# A minibinder against a bacterial glutaredoxin

The binder covers the surface around the active-site motif of a bacterial glutaredoxin: a largely nonpolar patch bordered by charged side chains and a neighboring helix.

Target sequence: MAKVRMYCTRFCPYCIMAIRLLTKKGQEIEKIFVDDDPSLRDHMIEESQGRTTVPQIFIDEAHIGGYTDMVQLDHNDALDSLLTAEAAI

Starting binder, 67 residues: RPRFPFGGMDADDMAFLRSLYRSVRRQLREALRRGDGNERIIRILREVLPIIQEMLDNAEYFLALAN

Structure prediction before any mutation:
Amino acid sequence: MAKVRMYCTRFCPYCIMAIRLLTKKGQEIEKIFVDDDPSLRDHMIEESQGRTTVPQIFIDEAHIGGYTDMVQLDHNDALDSLLTAEAAI
Amino acid sequence: RPRFPFGGMDADDMAFLRSLYRSVRRQLREALRRGDGNERIIRILREVLPIIQEMLDNAEYFLALAN
């Protein structure tokens, strides 16, 4: 399984749905909560090439983007291969 | 069947999101009833509801376009 990191907040509905999608696939997530943490939010922005919103999702160090970016990959059958080598055939 | 930005949101996801909306609305109503509720929580709940509604509206719109 790939390593998934996600910058998120506890009450953001997009974050909740992103977590739900990955959890449905059996993927563990390292959640980095930026609630009321300007320093950590600045770090997210730097790592996310200037994106200021949550969630920001990383799979094996590759920046995927937010919820809609991840959903697009899933619709194109590209997400499973990023999460597992066996799903990518 | 490809779907645009919310294409990963199936009927189960939309039902979950509607349930989340109702739960947040109930919690907000309870916090307001108390009169001495946590203002920070009330502000968060008020901000979350329109976001959930927007997500539901967008999912229904894109579903209609895909069909």

All structures and binding changes described here are computed predictions, not observations. Each candidate carries mutations in the binder and is compared with its parent, the best design so far.

## The central patch and its charged borders

Does R3K/M55Q affect binding, given that R3 touches target H75 and M55 rests on target P13, Y14 and M17? It seems to: predicted binding weakens sharply. No reliable pose emerges. Polar glutamine may suit the nonpolar patch poorly, though its effect cannot be separated from the lysine's.

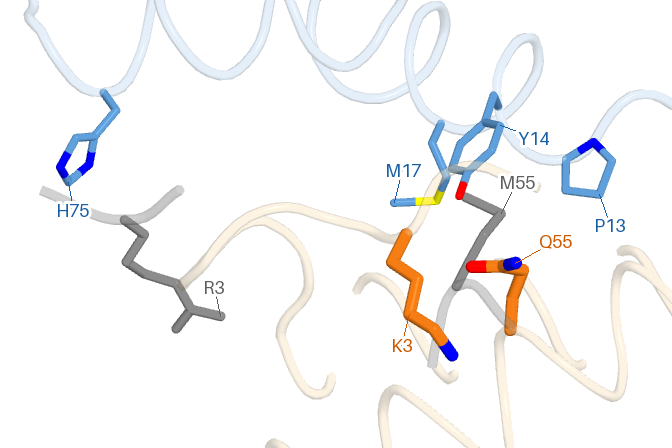
M55->Q/R3->K near target P13, Y14, M17 and H75, with old side chains gray, new ones orange and target residues blue. These views use one predicted model apiece and draw its polar contacts as dashes; only those that persist from model to model count as bonds in the text.

Binder R1 has no stable contact, P5 touches target T68, V48 meets target F11 and P13, and M55 covers the central patch. Should R1->S/P5->V/V48->A/M55->F be avoided? No, it boosts predicted binding and becomes the parent.

In a shifted pose, S1 stays free, V5 meets target Y14, A48 keeps target F11, and F55 covers target P13, Y14 and M17. Binder F4 and L17 gain contacts, while F16, I51 and I52 lose some. An aromatic ring plausibly suits the proline and tyrosine beneath it, but the mutations share the credit.

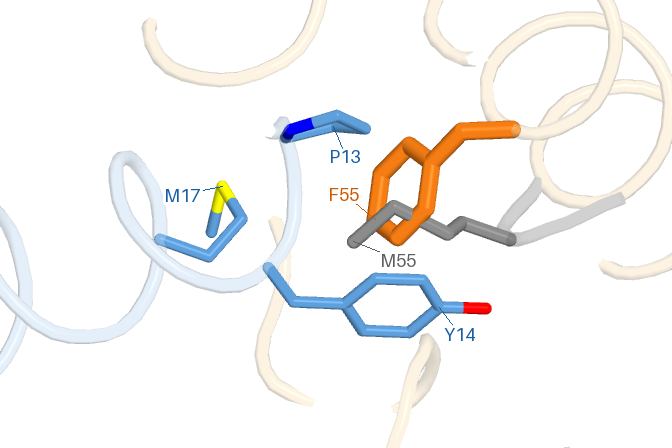
M55->F beside target P13, Y14 and M17.

Binder D13 touches target M17 and forms salt bridges with target R20 and K24, while L17 lies against target P13, I16 and M17. Does D13->E/L17->A lose affinity? Yes, the predicted loss is large. The binder shifts, E13 trades the bridges for a hydrogen bond to target Y67, and A17 has no lasting contact. Lost charge pairing and lost packing may both contribute.

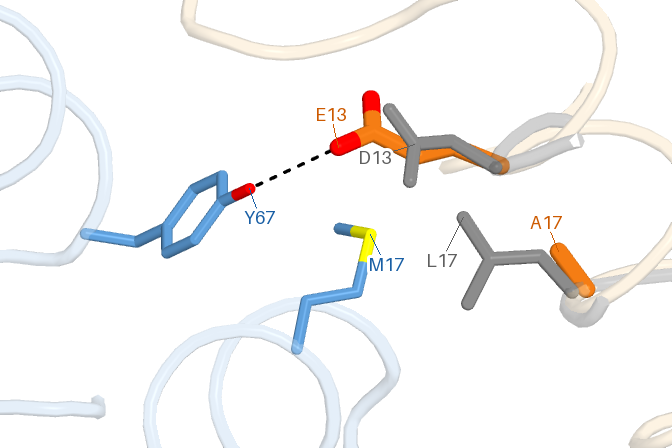
D13->E/L17->A near target M17 and Y67, with the old binder laid onto the new pose.

Would D13->Q/A48->G, replacing that bridging aspartate and the alanine on target F11, be preferred over the parent? No, the parent is predicted to bind far better. The candidate cannot be placed confidently. Glutamine removes a charge and glycine tends to loosen helices, so either could be responsible.

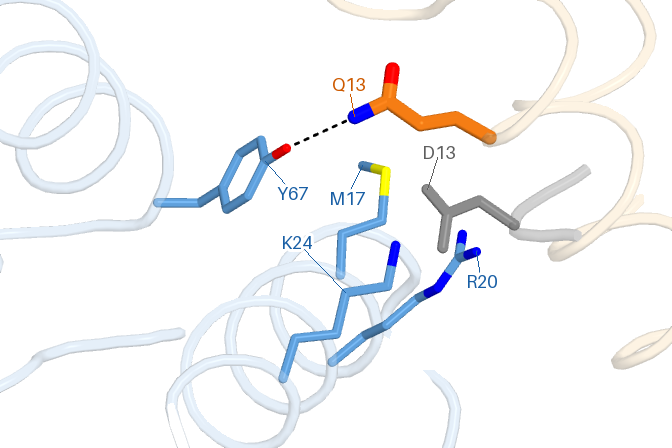
D13->Q with target M17, R20, K24 and Y67.

Binder R40 hydrogen-bonds to the backbone of target D35 and pairs with target D36, while I51 touches target P13. If R40->Y/I51->V were built, would it beat the parent? Probably not; it is expected to fall short. Y40 keeps the hydrogen bond and packing but lacks the salt bridge, a possible cause. V51 still touches target P13.

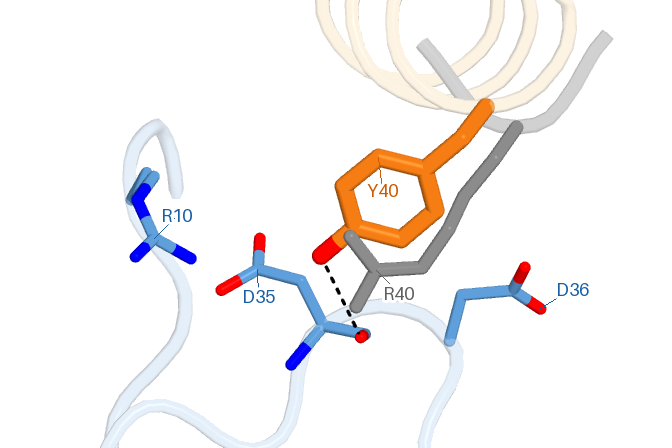
R40->Y beside target R10, D35 and D36.

## The flanking helix and the acidic loop

Binder F4 lies on target Q72 and H75, V24 touches target F11, R43 pairs with target D36, and I52 grazes target F11 and P13. Does F4->T/V24->F/R43->Y/I52->M affect binding? Apparently so: modelled binding weakens greatly. T4 moves to target T68, Y43 loses the salt bridge, and M52 remains marginal. F24 adds target I16, but binder L17 loses target P13 and I16. These scattered losses probably outweigh the gains.

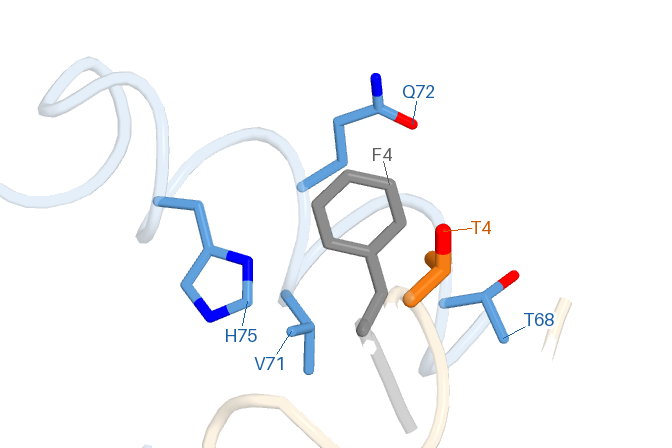
F4->T among target T68, V71, Q72 and H75.

Should R40->K/I52->M be avoided, given R40's hold on target D35 and D36 and I52's glancing contacts? Not necessarily; it is predicted to be about neutral, and the parent stays. K40 only rests against target D36, while M52 settles onto target P13. Either that packing compensates, or the arginine's polar bonds are dispensable.

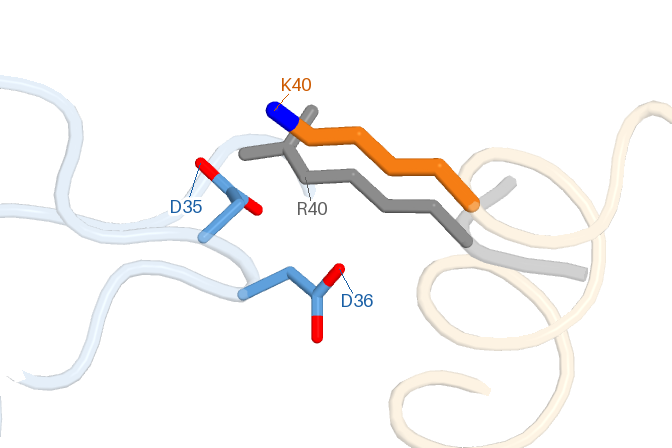
R40->K beside target D35 and D36.

Binder D12 grazes target R20, F16 covers target I16 and R20, and F4 and R43 sit as before. Does F4->N/D12->F/F16->L/R43->I lose affinity? Yes, computed affinity falls. N4 hydrogen-bonds to target Q72 and F12 leans on target R20, but L16 keeps only target I16, and I43 disengages. Binder R40 also loses its backbone hydrogen bond, so a looser hold on the acidic loop may contribute.

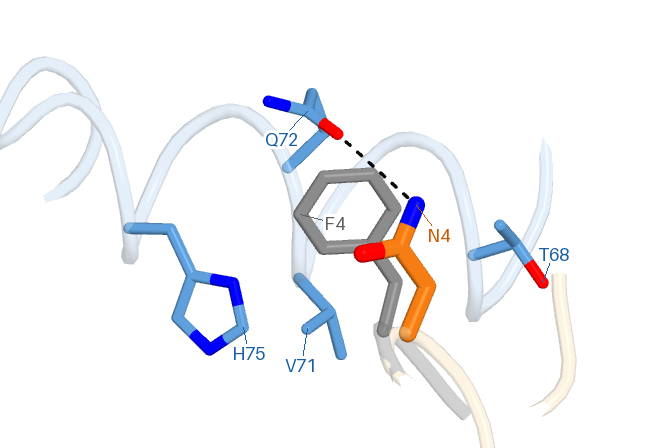
F4->N among target T68, V71, Q72 and H75.

Would F4->W/M9->Q be preferred over the parent, where F4 meets target Q72 and H75 and loop residue M9 touches target M17? No, the parent binds much better in the prediction. W4 keeps the same partners, but Q9 leaves target M17 to hydrogen-bond with target Y67, and binder L17 loses target P13 and I16. The new bond seems a poor exchange for nonpolar packing.

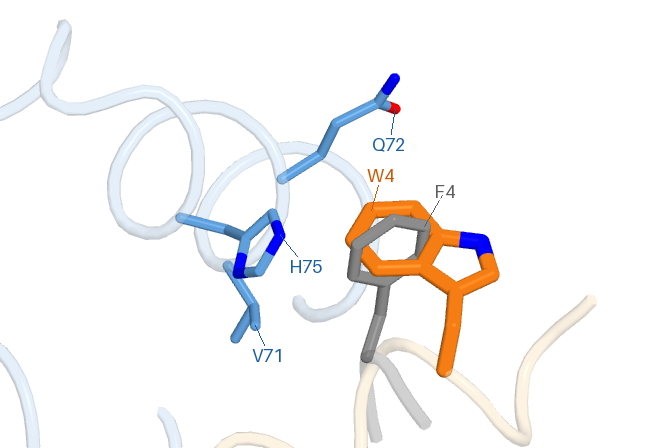
F4->W near target V71, Q72 and H75.

Binder F16 and L17 together cover target P13, I16, M17 and R20, with F4 on the flanking helix and R40 on the acidic loop. If built, would F4->V/F16->W/L17->A/R40->A beat the parent? Probably not; it is predicted to fall far short. The pose shifts and W16 spans those central residues, but V4 and A17 disengage and A40 only brushes target D36. One larger ring apparently cannot offset three shortened side chains.

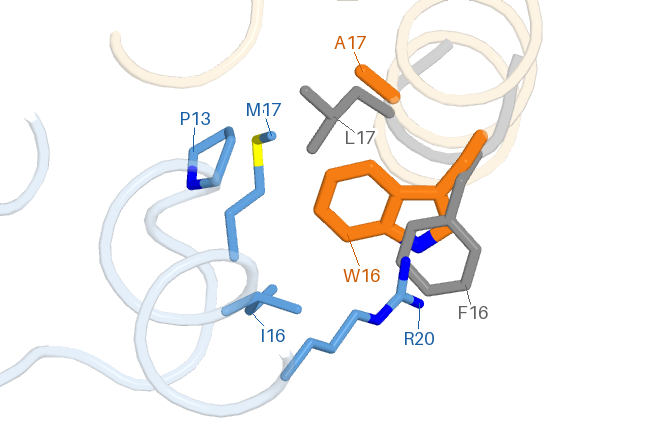
F16->W/L17->A near target P13, I16, M17 and R20, with the old binder laid onto the new pose.

Binder L20 touches target F11 and I16, I44 meets target F11, D35 and D36, F55 covers the central patch, and F4 the flanking helix. Does F4->Y/L20->K/I44->V/F55->H affect binding? It seems to: predicted binding drops steeply. Without a dependable pose the cause is uncertain, but burying lysine among nonpolar residues is likely costly.

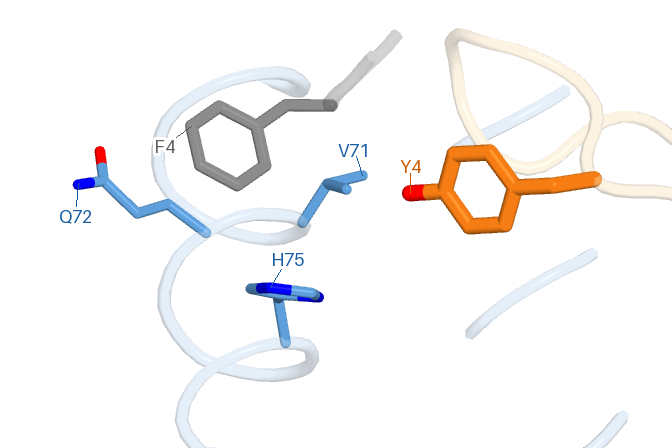
F4->Y near target V71, Q72 and H75, with the candidate laid onto the parent's pose.

Binder V5 touches target Y14, I51 touches target P13, and D13 and R40 form salt bridges at the borders. Should V5->I/D13->Y/R40->L/I51->L be avoided? Yes, modelled binding falls a long way. No trustworthy pose results, perhaps partly because both charges are gone.

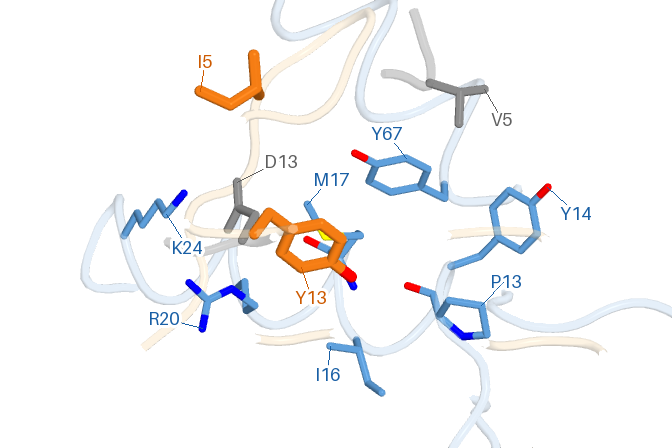
D13->Y/V5->I near target residues including Y14, M17, R20 and K24, with the candidate laid onto the parent's pose.

Binder F4 rests on target Q72 and H75, while G8 has no stable contact. Does F4->L/G8->M lose affinity? No, it gains predicted affinity and becomes the parent. L4 keeps both partners, L4 and M8 both reach target V71, and binder V5 gains target Y67 and T68. Together, these aliphatic side chains probably seat the binder's first helix more snugly.

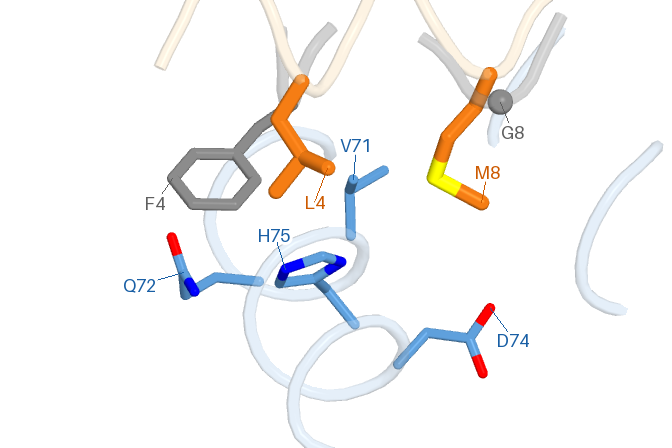
F4->L/G8->M near target V71, Q72, D74 and H75.

## Around target P13 and F11

Would L17->F/I51->V be preferred over the parent, in which L17 touches target P13 and I16 and I51 touches target P13? Yes, it is predicted to bind better, and both mutations carry forward. F17 spans target P13, I16 and M17, although binder D13 and F55 lose that methionine. V51 moves to target C12, and binder I52 reaches target P13. The ring may fill the patch more fully, but neither mutation is tested alone.

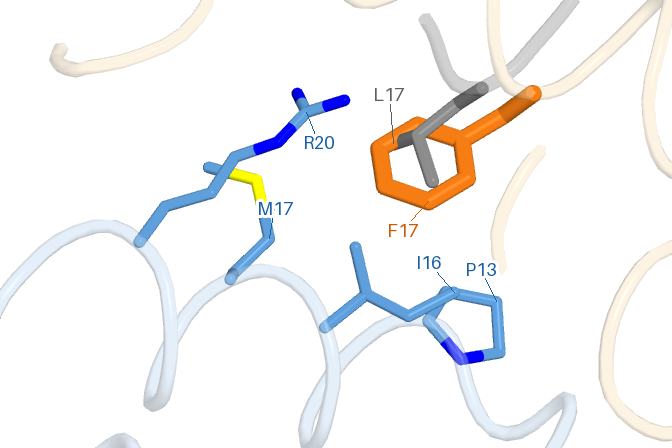
L17->F beside target P13, I16, M17 and R20.

Binder V24 touches target F11, while I41 has no regular target partner. If V24->H/I41->F were built, would it beat the parent? Probably not; it is expected to bind far more weakly. No pose is reliable enough to explain why, though histidine's polarity or crowding by phenylalanine could matter.

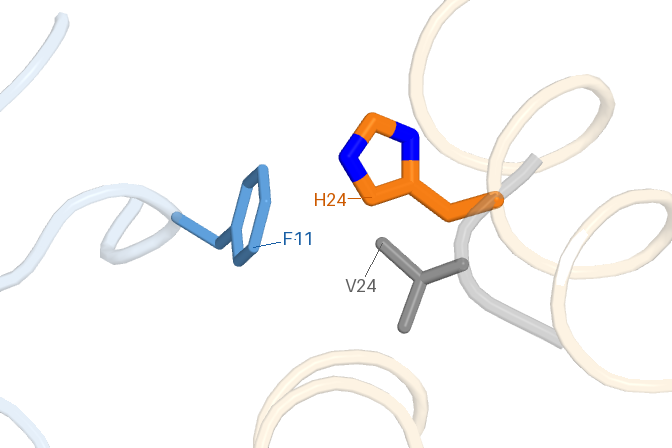
V24->H beside target F11.

Does V24->H/I44->T affect binding, given that both original residues touch target F11 and I44 also meets target D35 and D36? It seems to: computed binding is much weaker. Both replacements still touch target F11, but T44 loses the aspartates. Binder L20 leaves target F11, M8 leaves target V71, and R40 loses its backbone hydrogen bond. The target's ring appears to prefer nonpolar neighbors.

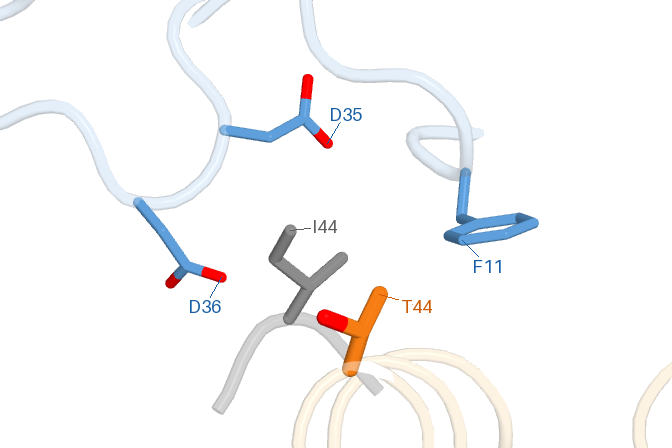
I44->T beside target F11, D35 and D36.

## The whole interface

The best design carries R1->S/F4->L/P5->V/G8->M/L17->F/V48->A/I51->V/M55->F. It has a confidently modelled interface and is predicted to bind far better than the start.

Final sequence: SPRLVFGMMDADDMAFFRSLYRSVRRQLREALRRGDGNERIIRILREALPVIQEFLDNAEYFLALAN

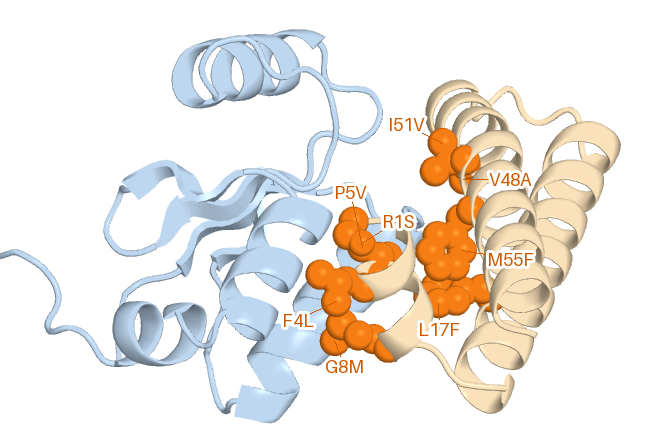
The final complex, with the target pale blue, the binder pale orange and side chains that differ from the start as orange spheres.

The predictions favor broad nonpolar coverage, though mutations always come in groups, so individual preferences remain inferences. Aromatic binder residues F16, F17 and F55 cover target P13, Y14, I16 and M17, helped by binder M9 and I52, with V51 on target C12. Aliphatic binder residues L20, V24, I44, L45 and A48 surround target F11, while L4, V5 and M8 engage the flanking helix.

At the borders, the favored design pairs opposite charges: binder D13 with target R20, binder R40 and R43 with target D36, and binder E47 with target R41. Lysine at binder position 40 appears tolerable alongside M52. The predictions disfavor combinations that replace binder D13, shrink position 17 to alanine, or put polar side chains at positions 9, 20, 24, 44 or 55.